Interviewer: A tyrosine, with its broad ring and polar tip, stands out on one helix of this site. It belongs to a methyltransferase from a viral metagenome, possibly a single domain, and the binder is a 90-residue minibinder.

The target sequence is: MKMEGQYTFNNWYIPQRMMDGINRYLDYGVIPGGFLQAVICNDLMEAACRADIENRNNLPAFVAFFYHHTPSGCWGSQEKMLAWHERGGLTCN

The starting binder is: MSIEELIALLESKSSGGKSEAAKLAAALLKVMYEIAKEQGNEKLLKRISRIAEPFSKNPSNFTEFFEAFQKLFQEIAEEAEEDDDDDDDD

Modelled complex:
């Protein structure tokens, strides 16, 4: 299910420019860029290192979004990310 | 020490050369704490406290903290996926 508007959690938000990559991953399993891969794979030190300033300051919103609003099968490890990709996301090809 | 007091302590340690790592640790604890409170999930609150308490006494080892959070997230995701039937084929 797609979220309308900007996702926020407390004072953190997901920059709208990042939502296209998140939605393509969720809906179709398209592997995103390195920052989102690190978030999805639960490599939070790597995510912090790869993030630009805006994404780094808002990393908690990305974590909350995947935890709260996405299927648990799509995040938590690289193995899960690759499996989500192979099944074609929520559309299952 | 309560999770709120731990978050405040980590925020107070964010000044100085380790400020980004401590700031991230405080933010990660806060987001998980708020989620657990919203859900009324006392089991999750206790798990968060167990991970966070050693870190509050030795806040210089952020790598161990991130690894513990990584394991917690993986366990939560598996539990949510298999709530009625633990059908783990691996």
């Amino acid at each position: 299910m797609k979220m309308e508007g900007q996702y926020t959690f407390n004072n953190w938000y997901i920059p709208q420019r990042m939502m296209d990559g998140i939605n393509r991953y969720l809906d179709y399993g398209v592997i995103p860029g390195g920052f989102l891969q690190a978030v999805i794979c639960n490599d939070l030190m790597e995510a912090a290192c790869r993030a630009d300033i805006e994404n780094r300051n808002n990393l908690p919103a990305f974590v909350a979004f995947f935890y709260h609003h996405t299927p648990s099968g799509c995040w938590g490890s690289q193995e899960k990310m690759l499996a989500w990709h192979e099944r074609g996301g929520l559309t299952c090809n | 020490m309560s999770i709120e007091e731990l978050i405040a302590l980590l925020e107070s340690k964010s000044s100085g050369g380790k400020s980004e790592a401590a700031k991230l640790a405080a933010a990660l604890l806060k987001v998980m704490y708020e989620i657990a409170k919203e859900q009324g999930n006392e089991k999750l609150l206790k798990r968060i406290s167990r991970i966070a308490e050693p870190f509050s006494k030795n806040p210089s080892n952020f790598t161990e903290f991130f690894e513990a959070f990584q394991k917690l997230f993986q366990e939560i995701a598996e539990e949510a996926e298999e709530d009625d039937d633990d059908d783990d084929d691996d």

Designer: All structures and binding changes here come from computation, not laboratory measurement. Each variant is compared with the template, meaning the best design so far.

Interviewer: Does F66Y, in the binder's helix 4, make association with the target less stable?

Designer: Yes, it is predicted to be less stable. Neither the start nor this variant docks convincingly, so contacts cannot explain the added hydroxyl's cost.

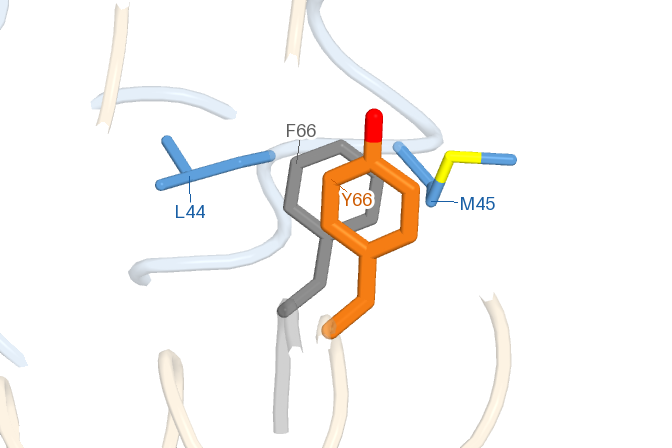
F66Y beside target L44 and M45, with the old side chain gray, the new one orange and target residues blue. The close-ups each come from a single predicted structure, whose polar contacts are dashed; the text follows the consensus of the predictions, so the two can differ.

Interviewer: Can you tell me whether D84E, further along that helix, improves or worsens binding?

Designer: Neither; it looks neutral in the prediction. The acidic side chain gains a carbon, but the binder still has no settled position.

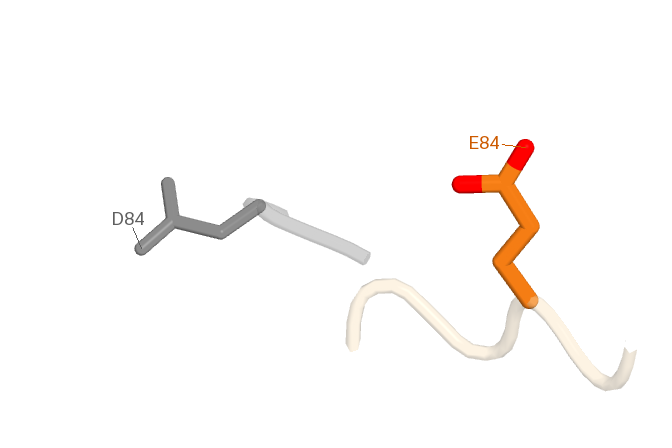
D84E, with the old binder laid onto the new pose and no target residue close enough to draw.

Interviewer: Does binding get worse or better with the F66W variant?

Designer: Worse, most likely, going by the model. The placement stays uncertain, so I can say only that neither larger aromatic matches phenylalanine on this template.

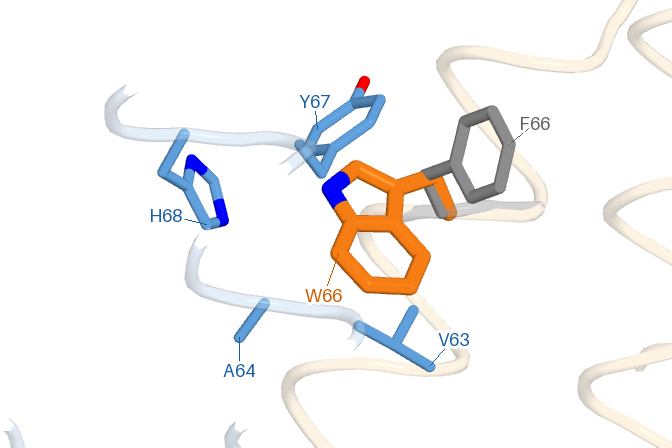
F66W near target V63, A64, Y67 and H68, with the old binder laid onto the new pose.

Interviewer: After E20R and E34P in helix 2, with Q70E in helix 4, does the binder bind more or less avidly?

Designer: Less avidly, the prediction suggests. Proline can disrupt a helix, and all three substitutions alter charge, but without a reliable pose or separate variants I cannot blame any one.

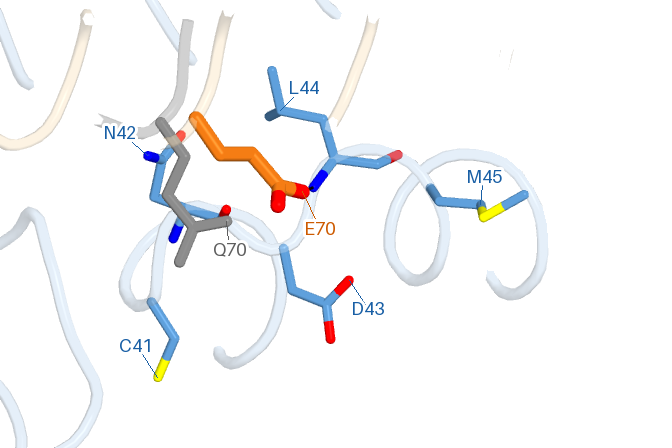
Q70E beside target C41, N42, D43, L44 and M45.

Interviewer: Do A21M, A77R and A80K together make association less stable?

Designer: No, the computed association becomes more stable, and a credible pose appears. In helix 4, binder R77 packs against target S72 and W75 and hydrogen-bonds to their backbone, despite the like charge of target K80 nearby. The binder's own K80 bonds to the backbone of target Y67, while M21 in helix 2 grazes target M45. Long basic side chains can reach backbone oxygens that alanine cannot, though the credit belongs to the group. All three enter the template.

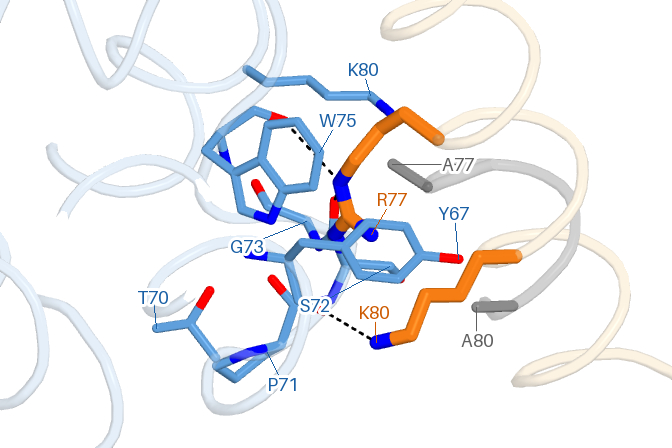
A77R and A80K with target Y67, S72, W75 and K80.

Interviewer: Does combining A27T, V31I and D84E improve or worsen binding?

Designer: It worsens predicted binding, and the pose becomes uncertain. In the template's helix 2, A27 rests on target W12 and P60, and V31 on target F9, P60 and A64. Extra bulk might crowd that patch, but no substitution is isolated.

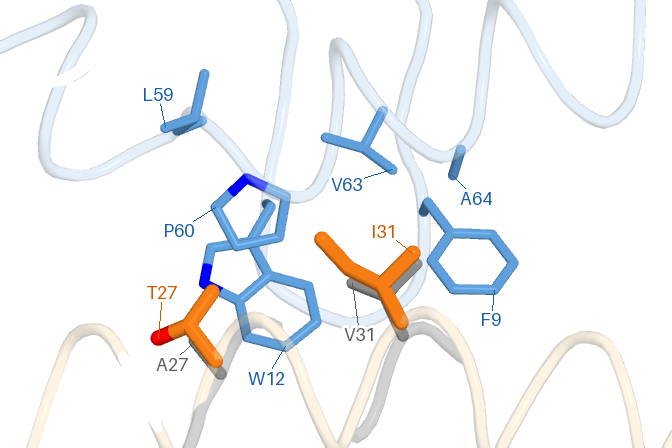
V31I and A27T near target F9, W12, P60 and A64, with the variant laid onto the earlier pose.

Interviewer: Is binding worse or better with Q39K, in helix 2?

Designer: Most likely neither, by the model. Glutamine and lysine both just brush target Y67, so the charge seems to add little. Binder F66 picks up packing against target L44, but the template keeps Q39.

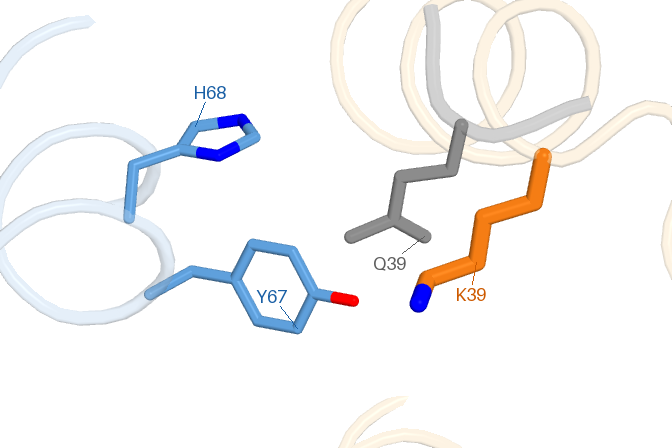
Q39K beside target Y67 and H68.

Interviewer: After A27K alone, does the binder hold on more or less avidly?

Designer: Less avidly, it seems from the prediction. Where alanine packs against target W12 and P60, lysine leaves the binder without a dependable pose. Its length or positive charge may fit poorly there.

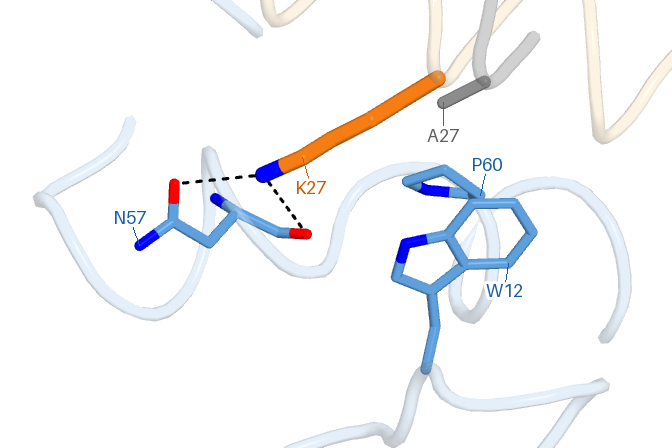
A27K near target W12, N57 and P60.

Interviewer: Does D84E on the current template make association less stable?

Designer: No, the modelled association becomes more stable. Aspartate only skims target S72, whereas glutamate hydrogen-bonds to both its side chain and backbone. Binder M21 also gains packing on target A48, and F66 on target L44. This substitution is neutral in the starting design, so the extra reach apparently pays once the helix is seated. E84 is carried forward.

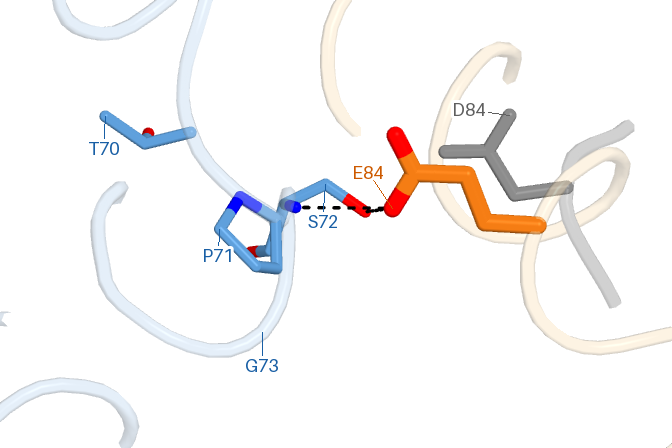
D84E beside target T70, P71, S72 and G73.

Interviewer: Can you tell me whether I76L, in helix 4, improves or worsens binding?

Designer: It improves predicted binding greatly. Both isomers pack against target Y67, and the contact changes lie in helix 2. Binder V31 gains target W12, and I35 and E38 gain target F9, while A27 loosens from target P60 and V31 from target A64. Leucine branches further from the backbone and suits helices better, which may let the binder settle against that aromatic loop. L76 joins the template.

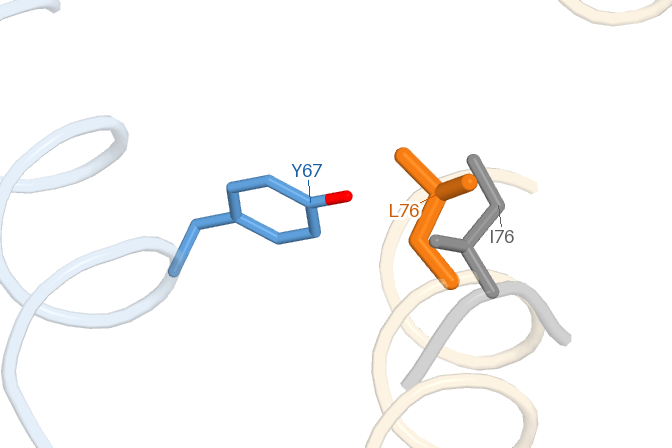
I76L beside target Y67.

Interviewer: Does binding get worse or better with Q70M?

Designer: Much worse, the model suggests, and the docking is no longer trustworthy. Binder Q70 packs along target N42, D43 and L44. Its backbone bonds to N42, and its side chain to the backbone of target L44 and M45. Methionine has similar length but lacks the amide, so those side-chain hydrogen bonds probably matter.

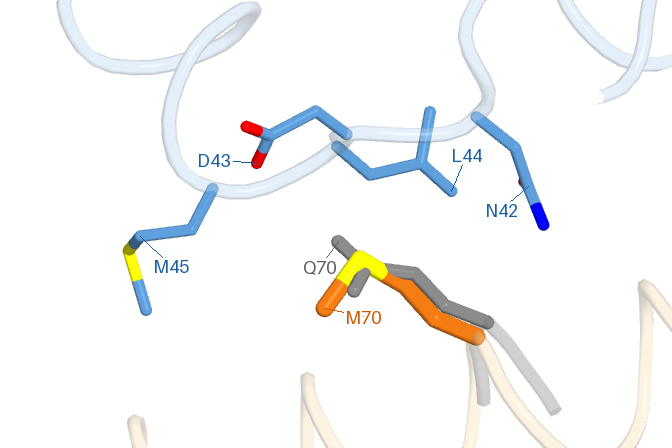
Q70M beside target N42, D43, L44 and M45.

Interviewer: After L24T, V31A and T63K, is binding more or less avid?

Designer: Less avid, as computed. In helix 2, L24 packs on target A48 and L59, which threonine merely brushes. Alanine at 31 keeps target W12 and P60 but loses F9, as does binder E38. In helix 4, K63 packs more closely on target M45 than threonine does, and some packing appears elsewhere. Shrinking two hydrophobic side chains plausibly outweighs those gains, though the effects cannot be separated.

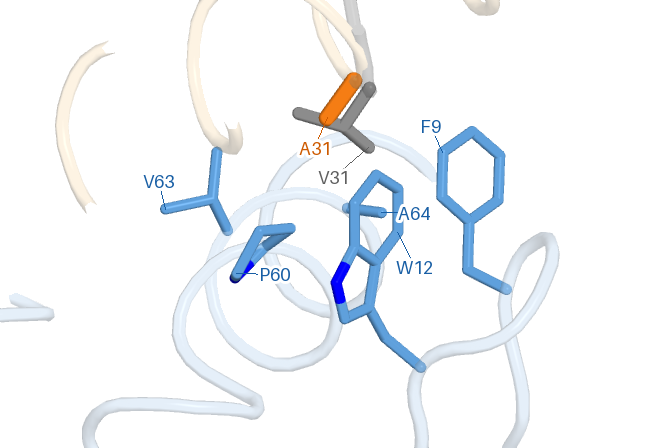
V31A with target F9, W12, P60, V63 and A64.

Interviewer: Does A27D make association less stable?

Designer: No, predicted stability is about the same. Alanine now only grazes target W12 and P60, and aspartate packs on W12. The position can therefore accept a charge, although lysine's poorer result comes from an earlier template with closer packing here. A27 stays.

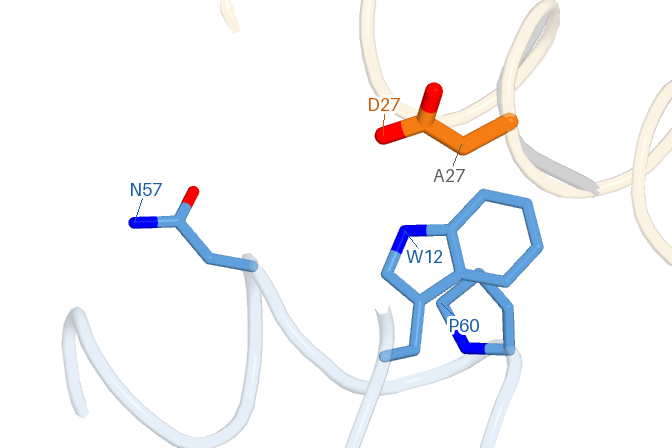
A27D near target W12, N57 and P60.

Interviewer: Does Q70N improve or worsen binding?

Designer: It sharply worsens modelled binding. Asparagine keeps the amide but is a carbon shorter. It bonds to target N42 and loses the backbone bonds to L44 and M45. Binder L24, V31 and I35 also lose packing, though L28 gains some. Taken with methionine, this suggests the position needs both the amide and glutamine's reach.

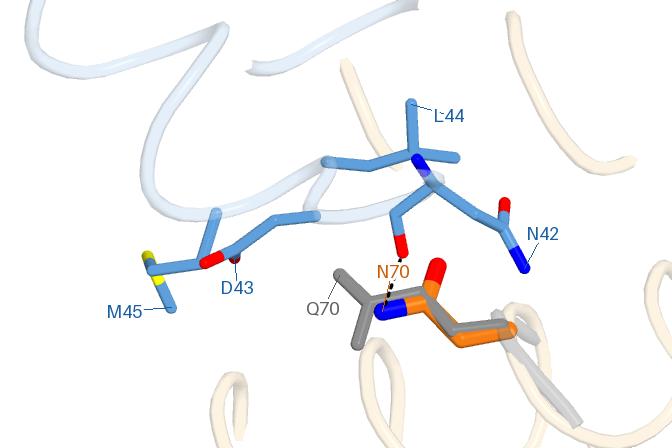
Q70N beside target N42, D43, L44 and M45.

Interviewer: Is binding worse or better with Q74N, L76V and E84R, all in helix 4?

Designer: Far worse, most likely, on the prediction. N74 bonds to target N42, which glutamine hardly reaches, and V76 still packs on target Y67. But R84 finds no steady partner, giving up glutamate's bonds to target S72, and binder M21, L24 and I35 lose packing. The lost bonds and the return to a side chain branched near the backbone at 76 are both suspects.

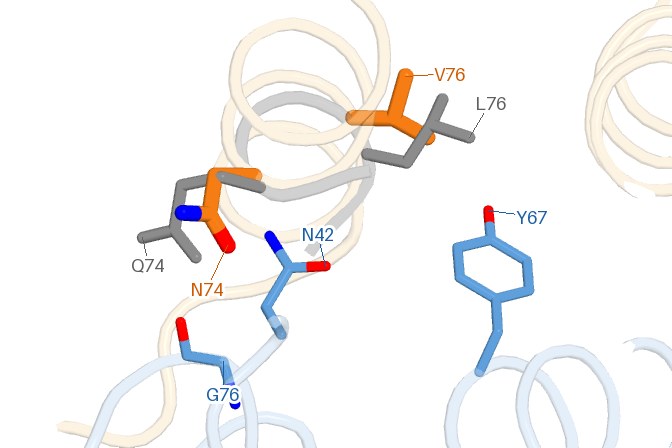
Q74N and L76V with target N42, Y67 and G76.

Interviewer: After E20V, does the binder bind more or less avidly?

Designer: Much less avidly, by the prediction. Glutamate only skims target R56, while valine packs against it, and binder L28 gains contact with target L44. The contacts don't explain the drop. Losing a longer-range attraction to the arginine, or valine's poorer fit in a helix, might contribute.

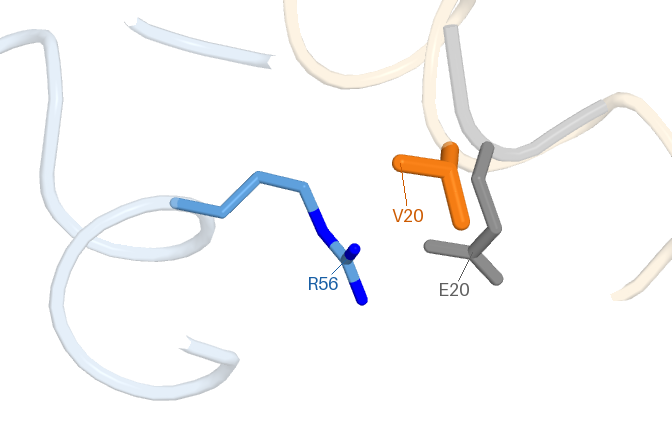
E20V beside target R56.

Interviewer: Which design comes out best overall?

Designer: The one carrying A21M, I76L, A77R, A80K and D84E. It has a confidently modelled interface and is predicted to bind far better than the start.

Its sequence is: MSIEELIALLESKSSGGKSEMAKLAAALLKVMYEIAKEQGNEKLLKRISRIAEPFSKNPSNFTEFFEAFQKLFQELREEKEEDEDDDDDD

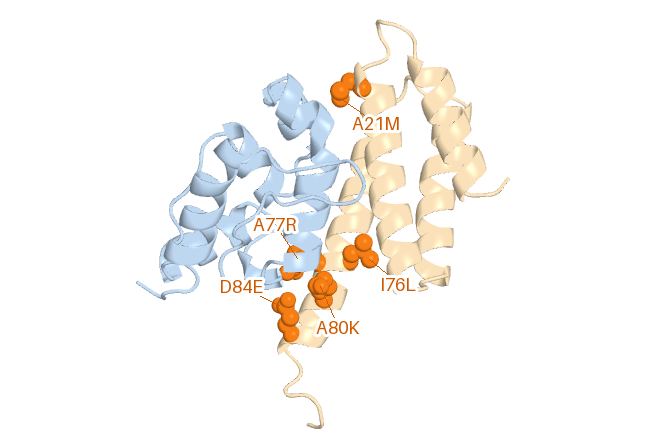
The final complex, with the target pale blue, the binder pale orange and side chains that differ from the start as orange spheres.

Interviewer: What does this target want from a binder?

Designer: The predictions favor two helices that pair hydrophobic packing with hydrogen bonds to the target's backbone. On helix 2, binder M21 and L24 cover target M45, A48 and L59, while V31 and I35 meet the aromatic patch of target F9, W12 and Y67. On helix 4, binder F66 and F69 cover target L44, and F73 lies against target V63, Y67 and W75. Many of these roles rest on modelled contacts alone.

The clearest preferences are glutamine at binder position 70, reaching the backbone of target L44 and M45, leucine at 76 against target Y67, and glutamate at 84 for target S72. Binder R77 and K80, favored as part of a group, add backbone bonds, and E81 forms a salt bridge with target K80.

The predictions argue against shortening Q70 or removing its amide, replacing E20 with valine, and, on earlier templates, enlarging F66 or putting lysine at 27. More tentatively, they disfavor shrinking the hydrophobic side chains at 24 and 31 or reversing the charge at 84.